# A nanobody interface on a Bacteroidota rhodanese domain

The surface covered by this nanobody centres on a helix of a rhodanese domain-containing protein from Bacteroidota. The helix offers a methionine and an arginine at one end, small residues in the middle, and an isoleucine and an aspartate at the other end. All structures and outcomes described here are computed, and none has been measured.

Target sequence: MIQQFKQFLGFGSNVDYQELIENGAKVVDVRSREEYASGHAEGSLNIPVNEVPQKIQQIKNLKSPVILCCASGMRASSVMGILKDAGMEVYNAGSWMNV

Starting nanobody: QVQLVESGGGLVQAGGSLRLSCTASGRTSSILVMAWFRQAPGKEREFLATVFWSTGFTYYMDSVKGRFTISRDKGKNTVYLQMDSLKPEDTAVYYCTAATGDDPLYDYWGQGTQVTVSS

Here is the predicted structure of the unmutated complex.
């Protein structure tokens, strides 16, 4: 079900995010603080999308692969390349509910 | 709420240029970022470029870097995508998107505009 929904939207269809998390990846949720407070993946960090360019070093200091998520994947797509260009291993999970 | 309307698509020969526009209306003061995506027939939707609304900071995917330029005019609530050196593989429906900070809906998409690049 969730895999079919991801494939329909074109986000994260071939990635096992739970396996990545078990191997040390960190989830960064780029939704607003209000959205995050209303419900989020356990253990995820919240860095709203507009703050990501100022917090690249903070995210790099996690020293782990990063799984980005948001409501639908759109905001995560907007910042994914920025983090990759900084030398990070980055994935876009789409919805926070996929992680 | 924010409404997004794209324009400027059409048919162009390879090597040519098009400029897409996307005008936002409604509660535009809450816009944080705007971006362009595209979707070719039978393919997944592809992120292309983004602009951060307050700072003007931009980012581009490698596939379009150097050929496409995203820009914004805050006074007109409009984001642009200047597309140069177009190739047949750029043929797609192009979508404008916006993310907001305090709206009941946080992500918005336009209807899309068709770009067709002939060989």
């Amino acid at each position: 079900m969730i895999q079919q929904f991801k494939q329909f939207l074109g986000f994260g269809s071939n990635v096992d995010y739970q396996e990545l998390i078990e191997n040390g990846a960190k989830v960064v949720d780029v939704r607003s603080r209000e959205e995050y407070a209303s419900g989020h993946a356990e253990g995820s960090l919240n860095i709203p999308v507009n703050e990501v360019p100022q917090k690249i070093q903070q995210i790099k200091n996690l020293k782990s692969p990063v799984i980005l998520c948001c409501a639908s994947g759109m905001r995560a797509s907007s910042v994914m390349g920025i983090l990759k260009d900084a030398g990070m291993e980055v994935y876009n999970a789409g919805s926070w509910m996929n992680v | 709420q924010v409404q997004l309307v794209e324009s400027g698509g059409g048919l162009v020969q390879a090597g040519g240029s098009l400029r897409l526009s996307c005008t936002a209306s409604g509660r535009t003061s809450s816009i944080l970022v705007m971006a362009w995506f595209r979707q070719a027939p039978g393919k997944e939707r592809e992120f292309l470029a983004t602009v951060f609304w307050s700072t003007g900071f931009t980012y581009y995917m490698d596939s379009v870097k150097g050929r496409f330029t995203i820009s914004r005019d805050k006074g007109k609530n409009t984001v642009y995508l200047q597309m140069d050196s177009l190739k047949p593989e750029d043929t797609a429906v192009y979508y404008c998107t916006a993310a907001t900070g305090d709206d009941p809906l946080y992500d918005y998409w336009g209807q899309g505009t068709q770009v067709t690049v002939s060989s």

Numbering is sequential along each chain and follows no antibody scheme. At the start, the nanobody's CDR3 and framework gather around target Met74 and Arg75, while CDR2 covers the stretch from Ser78 to Asp85 and the nearby Pro53. Each candidate makes several swaps in the incumbent, the best nanobody so far, so its outcome belongs to those swaps jointly.

## CDR2 and CDR3 along the central helix

Candidate 1 changes phenylalanine 57 to alanine, threonine 97 to lysine and glycine 101 to aspartate. Predicted affinity is much lower, and no reliable complex emerges. Alanine removes the ring covering target Pro53 and Ile82, while lysine brings a charge to where Thr97 meets target Met74. Either could disrupt a nonpolar contact.

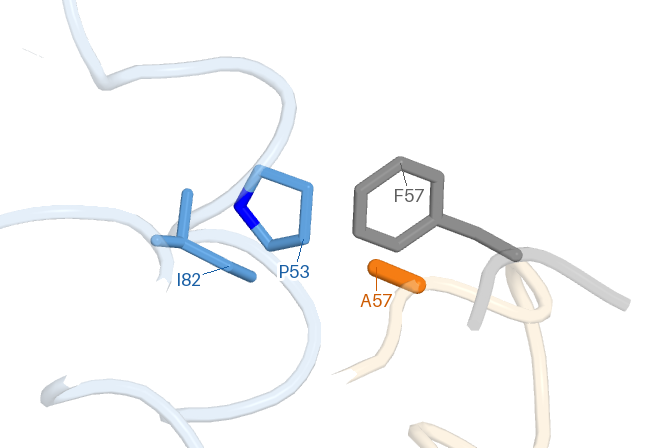
Phenylalanine 57 to alanine beside target Pro53 and Ile82, with the old side chain gray, the new one orange and target residues blue. The close-ups each come from a single predicted structure, whose polar contacts are dashed; the discussion ignores those that don't recur across predictions.

Candidate 2 swaps phenylalanine 52 to histidine, threonine 97 to methionine and threonine 100 to tyrosine, giving much lower predicted affinity. The incumbent's Phe52 rests among target Asn50, Pro53, Val79 and Ile82. A polar histidine may suit that mostly hydrophobic patch poorly, although the variant's placement is too uncertain to tell.

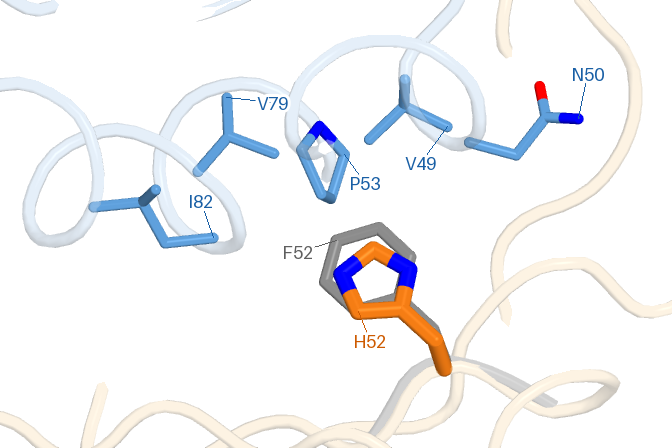
Phenylalanine 52 to histidine, overlaid on the earlier pose near target Pro53, Val79 and Ile82.

With phenylalanine 52 to tyrosine, glycine 101 to lysine and tyrosine 106 to glutamate, candidate 3 has much lower predicted affinity and no dependable pose. The added hydroxyl may lack room in the same patch. Glutamate also replaces a ring lying against target Glu35, potentially bringing like charges together.

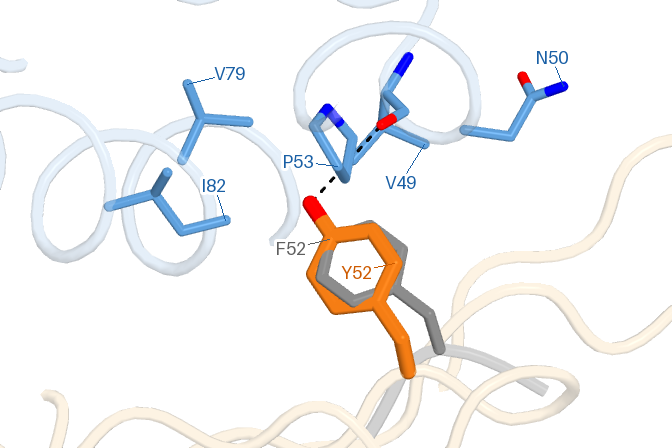
Phenylalanine 52 to tyrosine among target Asn50, Pro53, Val79 and Ile82.

Candidate 4 takes threonine 50 to leucine, glycine 101 to tyrosine and tyrosine 108 to phenylalanine. Its predicted affinity is far lower, with the binding position unresolved. Thr50 sits against target Ser78, where leucine may be too bulky. The other replaced residues only graze target Ser32 and Met74, respectively.

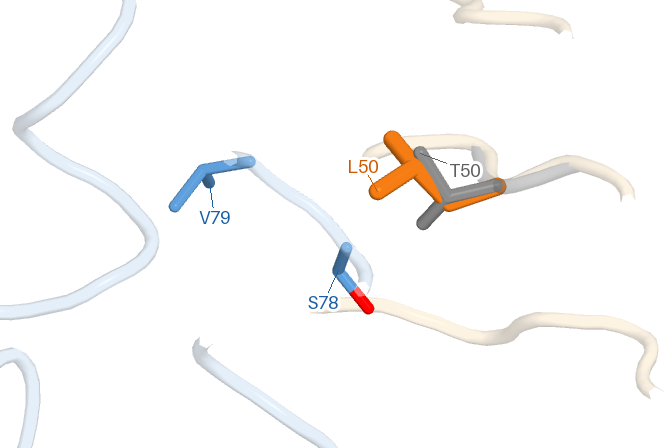
Threonine 50 to leucine, overlaid on the earlier pose beside target Ser78 and Val79.

Candidate 5 combines phenylalanine 52 to leucine, phenylalanine 57 to isoleucine and alanine 98 to arginine, and predicted affinity is much lower. No convincing arrangement is found. Both CDR2 positions stay hydrophobic but lose their rings, suggesting that shape matters around target Pro53 and Ile82. A large, charged arginine near target Met74 could also be responsible.

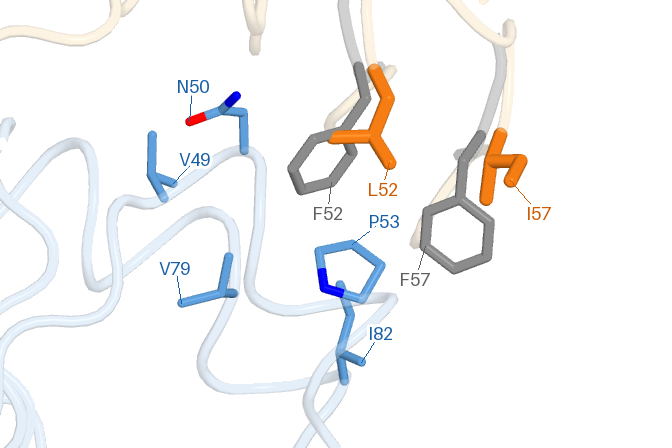
Phenylalanine 52 to leucine and phenylalanine 57 to isoleucine, overlaid on the earlier pose near target Pro53 and Ile82.

Candidate 6 changes phenylalanine 57 to tyrosine, alanine 98 to isoleucine and tyrosine 106 to arginine. Predicted affinity is higher, and all three swaps pass into the new incumbent. Tyr57 gives up target Pro53 but stays against Ile82, and now hydrogen-bonds to the Ile82 backbone and to Asp85. A ring with a polar tip plausibly suits this mixed surface. Ile98 and Arg106 only brush target Met74 and Glu35, respectively.

The pose also shifts. Binder Leu32 reaches target Val49, binder Val33 meets Met74, and binder Thr50 hydrogen-bonds to Ser78. Among the losses is the bond from binder Tyr59 to the target's Gly81 backbone.

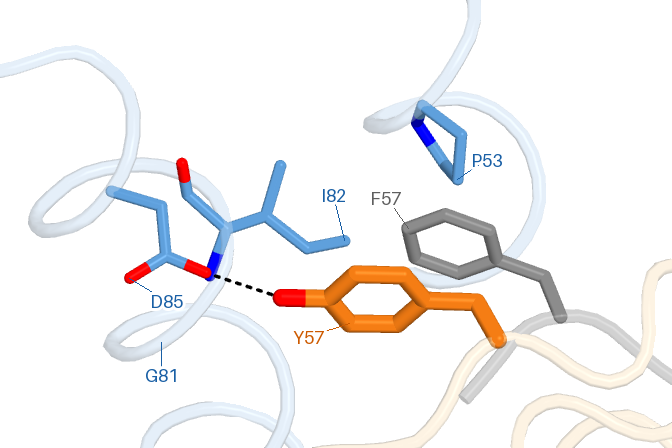
Phenylalanine 57 to tyrosine with target Pro53, Gly81, Ile82 and Asp85.

## The two ends of the helix and the Ser32 to Glu35 edge

In candidate 7, the swaps are tyrosine 57 to leucine, aspartate 102 to glutamate and proline 104 to threonine. Predicted affinity is lower. Leu57 touches target Pro53 but loses the tyrosine's hydrogen bonds and its contact with Ile82, which binder Tyr59 picks up. Pro104 has a backbone bond to target Ser32 and contacts Glu34, whereas Thr104 meets Glu35 instead. Neither residue at 102 engages the target steadily, so the lost hydrogen bonds are a likelier cause.

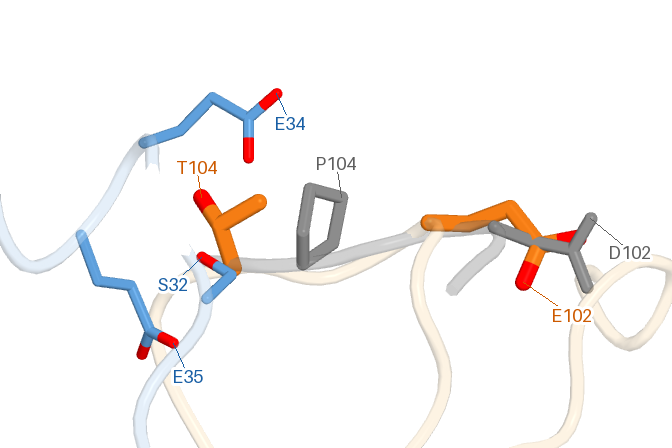
Proline 104 to threonine and aspartate 102 to glutamate, with target Ser32, Glu34 and Glu35.

Candidate 8 introduces tyrosine 59 to threonine, proline 104 to histidine and aspartate 107 to tryptophan. Predicted affinity is far lower, and the complex cannot be modelled reliably. The incumbent's Asp107 forms a salt bridge with target Arg75 and a hydrogen bond with Ser72, and tryptophan cannot supply its charge. Threonine also removes the ring over target Gly81.

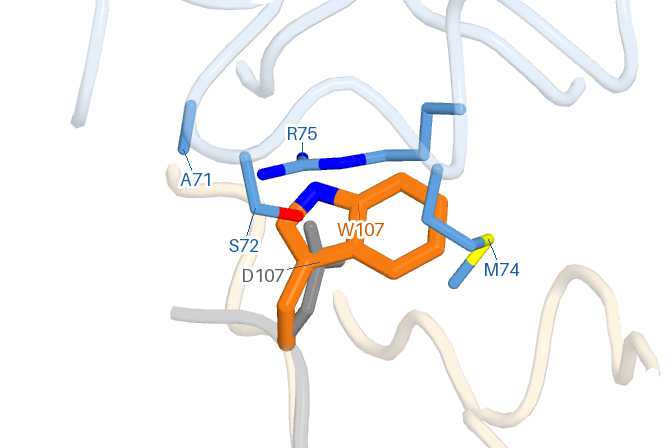
Aspartate 107 to tryptophan, overlaid on the earlier pose near target Ser72, Met74 and Arg75.

Swapping valine 33 to alanine, tyrosine 59 to isoleucine and arginine 106 to lysine leaves candidate 9 with much lower predicted affinity and no settled orientation. Val33 in CDR1 may need its particular shape to fit target Met74. Isoleucine, meanwhile, lacks the flat face that lets Tyr59 lie over target Gly81.

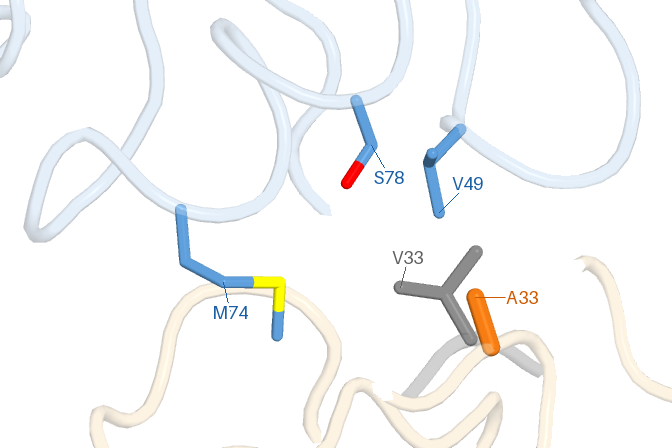
Valine 33 to alanine, overlaid on the earlier pose near target Val49, Met74 and Ser78.

Candidate 10 changes phenylalanine 52 to tyrosine, leucine 105 to isoleucine and aspartate 107 to serine. Predicted affinity is much lower, with no trustworthy pose. Phe52 now sits among target Val49, Pro53, Ser78 and Ile82, where a hydroxyl may again fit poorly. Serine's inability to form the salt bridge with target Arg75 is an equally plausible cause.

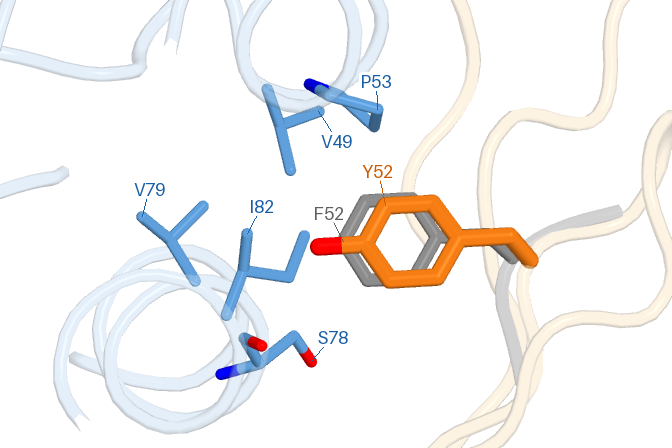
Phenylalanine 52 to tyrosine, overlaid on the earlier pose among target Val49, Pro53, Ser78 and Ile82.

For candidate 11, with tyrosine 57 to tryptophan, isoleucine 98 to aspartate and leucine 105 to phenylalanine, predicted affinity is far lower. Its placement remains uncertain. Tryptophan is aromatic but lacks the hydroxyl suited to target Asp85 and the Ile82 backbone. Aspartate at 98 also puts a charge near target Met74.

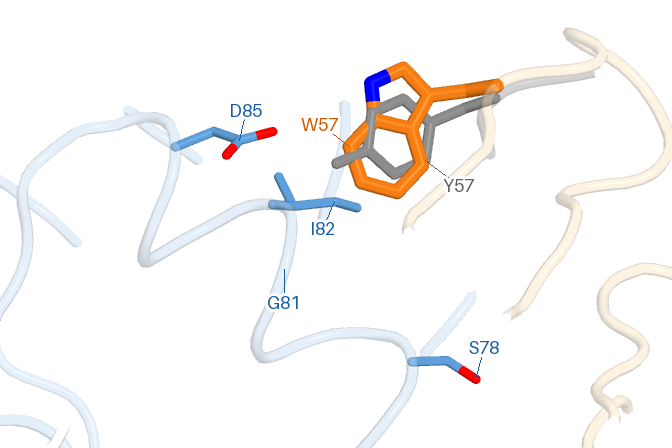
Tyrosine 57 to tryptophan, overlaid on the earlier pose near target Gly81, Ile82 and Asp85.

Candidate 12 carries tyrosine 57 to lysine, tyrosine 59 to glutamate and proline 104 to leucine. Its predicted affinity is much lower, and no clear complex forms in the model. The rings covering target Gly81 and Ile82 are both removed, and Glu59 could repel target Asp85. Replacing proline may also loosen CDR3 beside target Ser32 and Glu34.

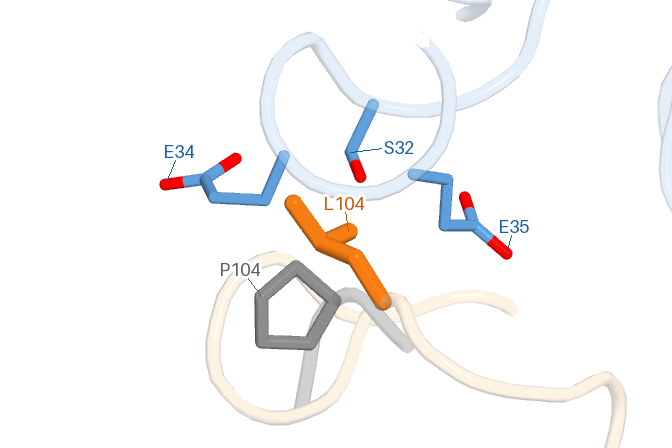
Proline 104 to leucine, overlaid on the earlier pose near target Ser32, Glu34 and Glu35.

## CDR1 and CDR3 around Val49, Met74 and Arg75

Candidate 13 swaps leucine 32 to phenylalanine, alanine 99 to tryptophan and proline 104 to arginine, for a much lower predicted affinity. Leu32 already touches target Val49 and Asn50, and Ala99 lies against target Arg75. Larger side chains may crowd these sites, though there is no reliable structure to confirm it.

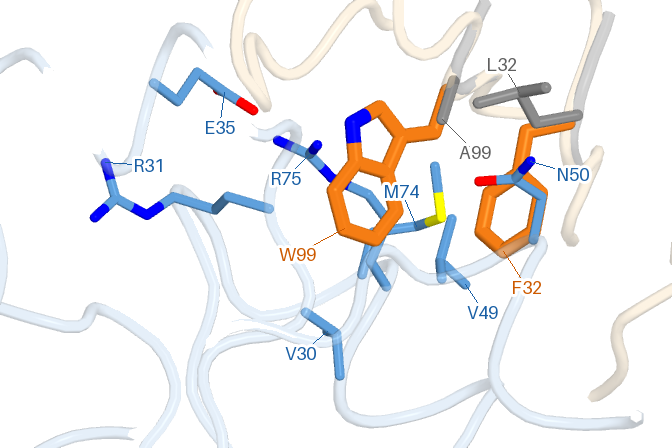
Leucine 32 to phenylalanine and alanine 99 to tryptophan, overlaid on the earlier pose near target Val49, Asn50 and Arg75.

Candidate 14 makes the swaps valine 33 to threonine, leucine 105 to lysine and aspartate 107 to glycine. Predicted affinity is far lower, and the pose is undetermined. Threonine adds polarity against target Met74, and glycine removes the carboxylate paired with Arg75. Any attraction between Lys105 and target Glu34 or Glu35 appears insufficient to compensate.

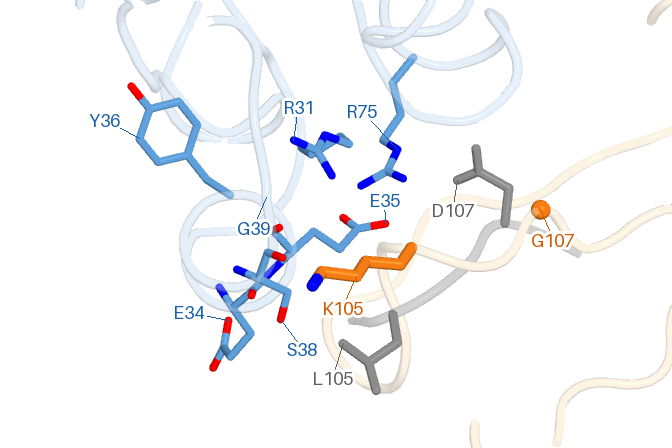
Aspartate 107 to glycine and leucine 105 to lysine, overlaid on the earlier pose near target Glu34, Glu35 and Arg75.

## CDR2 from Pro53 to Asp85

Candidate 15 changes serine 54 to aspartate, threonine 55 to tryptophan and threonine 100 to valine. Predicted affinity is much higher, and it becomes the incumbent with all three swaps. None of the old residues contacts the target steadily, and of the new ones only Trp55 does, spanning target Pro53 and Ile82. Burying that hydrophobic surface is the likeliest explanation, though no variant tests it alone.

Elsewhere, binder Phe47, Tyr57 and Trp109 gain contacts with target Met80, Gly81 and Ser72, respectively. Binder Phe52 leaves Pro53, binder Leu32 leaves Val49, and the backbone bond from binder Pro104 to Ser32 disappears.

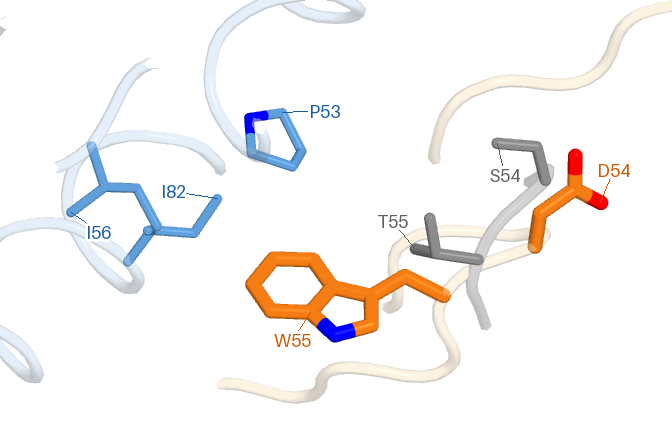
Threonine 55 to tryptophan and serine 54 to aspartate, with target Pro53, Ile56 and Ile82.

With valine 33 to isoleucine, threonine 50 to arginine and tyrosine 59 to serine, candidate 16 shows much lower predicted affinity and no credible pose. Arginine may not fit where Thr50 hydrogen-bonds to target Ser78, and serine is probably too small to cover target Gly81 and Asp85. Isoleucine could also alter the fit against target Met74.

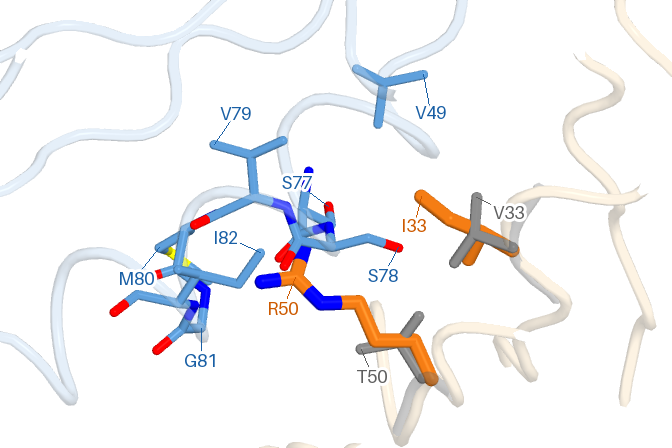
Valine 33 to isoleucine and threonine 50 to arginine, overlaid on the earlier pose near target Val49, Ser78 and Gly81.

Candidate 17 combines tryptophan 55 to methionine, tyrosine 59 to tryptophan and leucine 105 to aspartate. Predicted affinity is lower. Met55 keeps target Pro53 but loses Ile82, Trp59 keeps target Gly81 but loses Asp85, and Asp105 drops the leucine's light contacts. Binder Tyr57 also loses its contact and backbone bond with Gly81. Binder Leu32 and Phe52 regain Val49 and Pro53, respectively, but the thinner coverage of the helix seems to outweigh that.

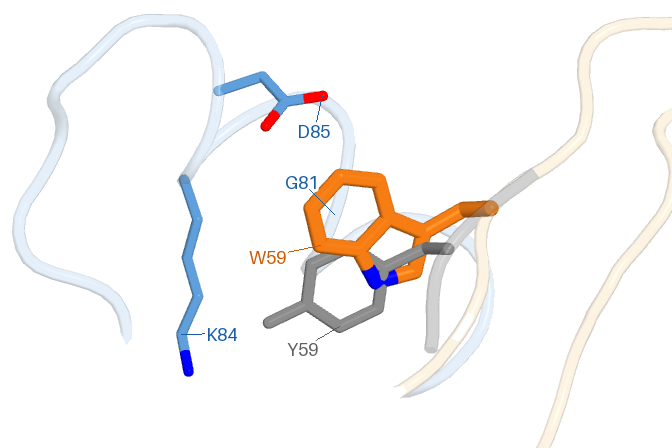
Tyrosine 59 to tryptophan with target Gly81, Lys84 and Asp85.

## The overall interface

The best design overall is candidate 15, which has a confidently modelled interface and much higher predicted affinity than the start. It carries Asp54, Trp55, Tyr57, Ile98, Val100 and Arg106.

Final nanobody: QVQLVESGGGLVQAGGSLRLSCTASGRTSSILVMAWFRQAPGKEREFLATVFWDWGYTYYMDSVKGRFTISRDKGKNTVYLQMDSLKPEDTAVYYCTIAVGDDPLRDYWGQGTQVTVSS

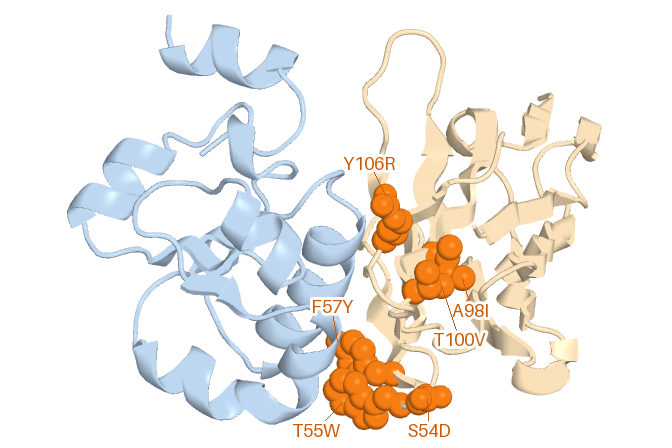
The whole final complex, with the target pale blue, the binder pale orange and side chains that differ from the start as orange spheres.

The predictions favor aromatic coverage of the target's Pro53 and Gly81 to Asp85 region. That means phenylalanine at binder position 52, tryptophan at 55 across Pro53 and Ile82, tyrosine at 57 to bond with Asp85 and the helix backbone, and tyrosine at 59 over Gly81. They also favor a small hydroxyl-bearing residue at binder position 50, facing target Ser78.

At the other end, the favored designs surround target Met74 with binder Val33, Phe37, Thr97, Ala99 and Trp109, and keep an aspartate at 107 for target Arg75 and Ser72. Because the swaps come in groups, each preference remains an inference. The predictions argue against removing the CDR2 rings or the charge at 107, enlarging binder positions 50 and 99, and adding charged side chains against target Met74.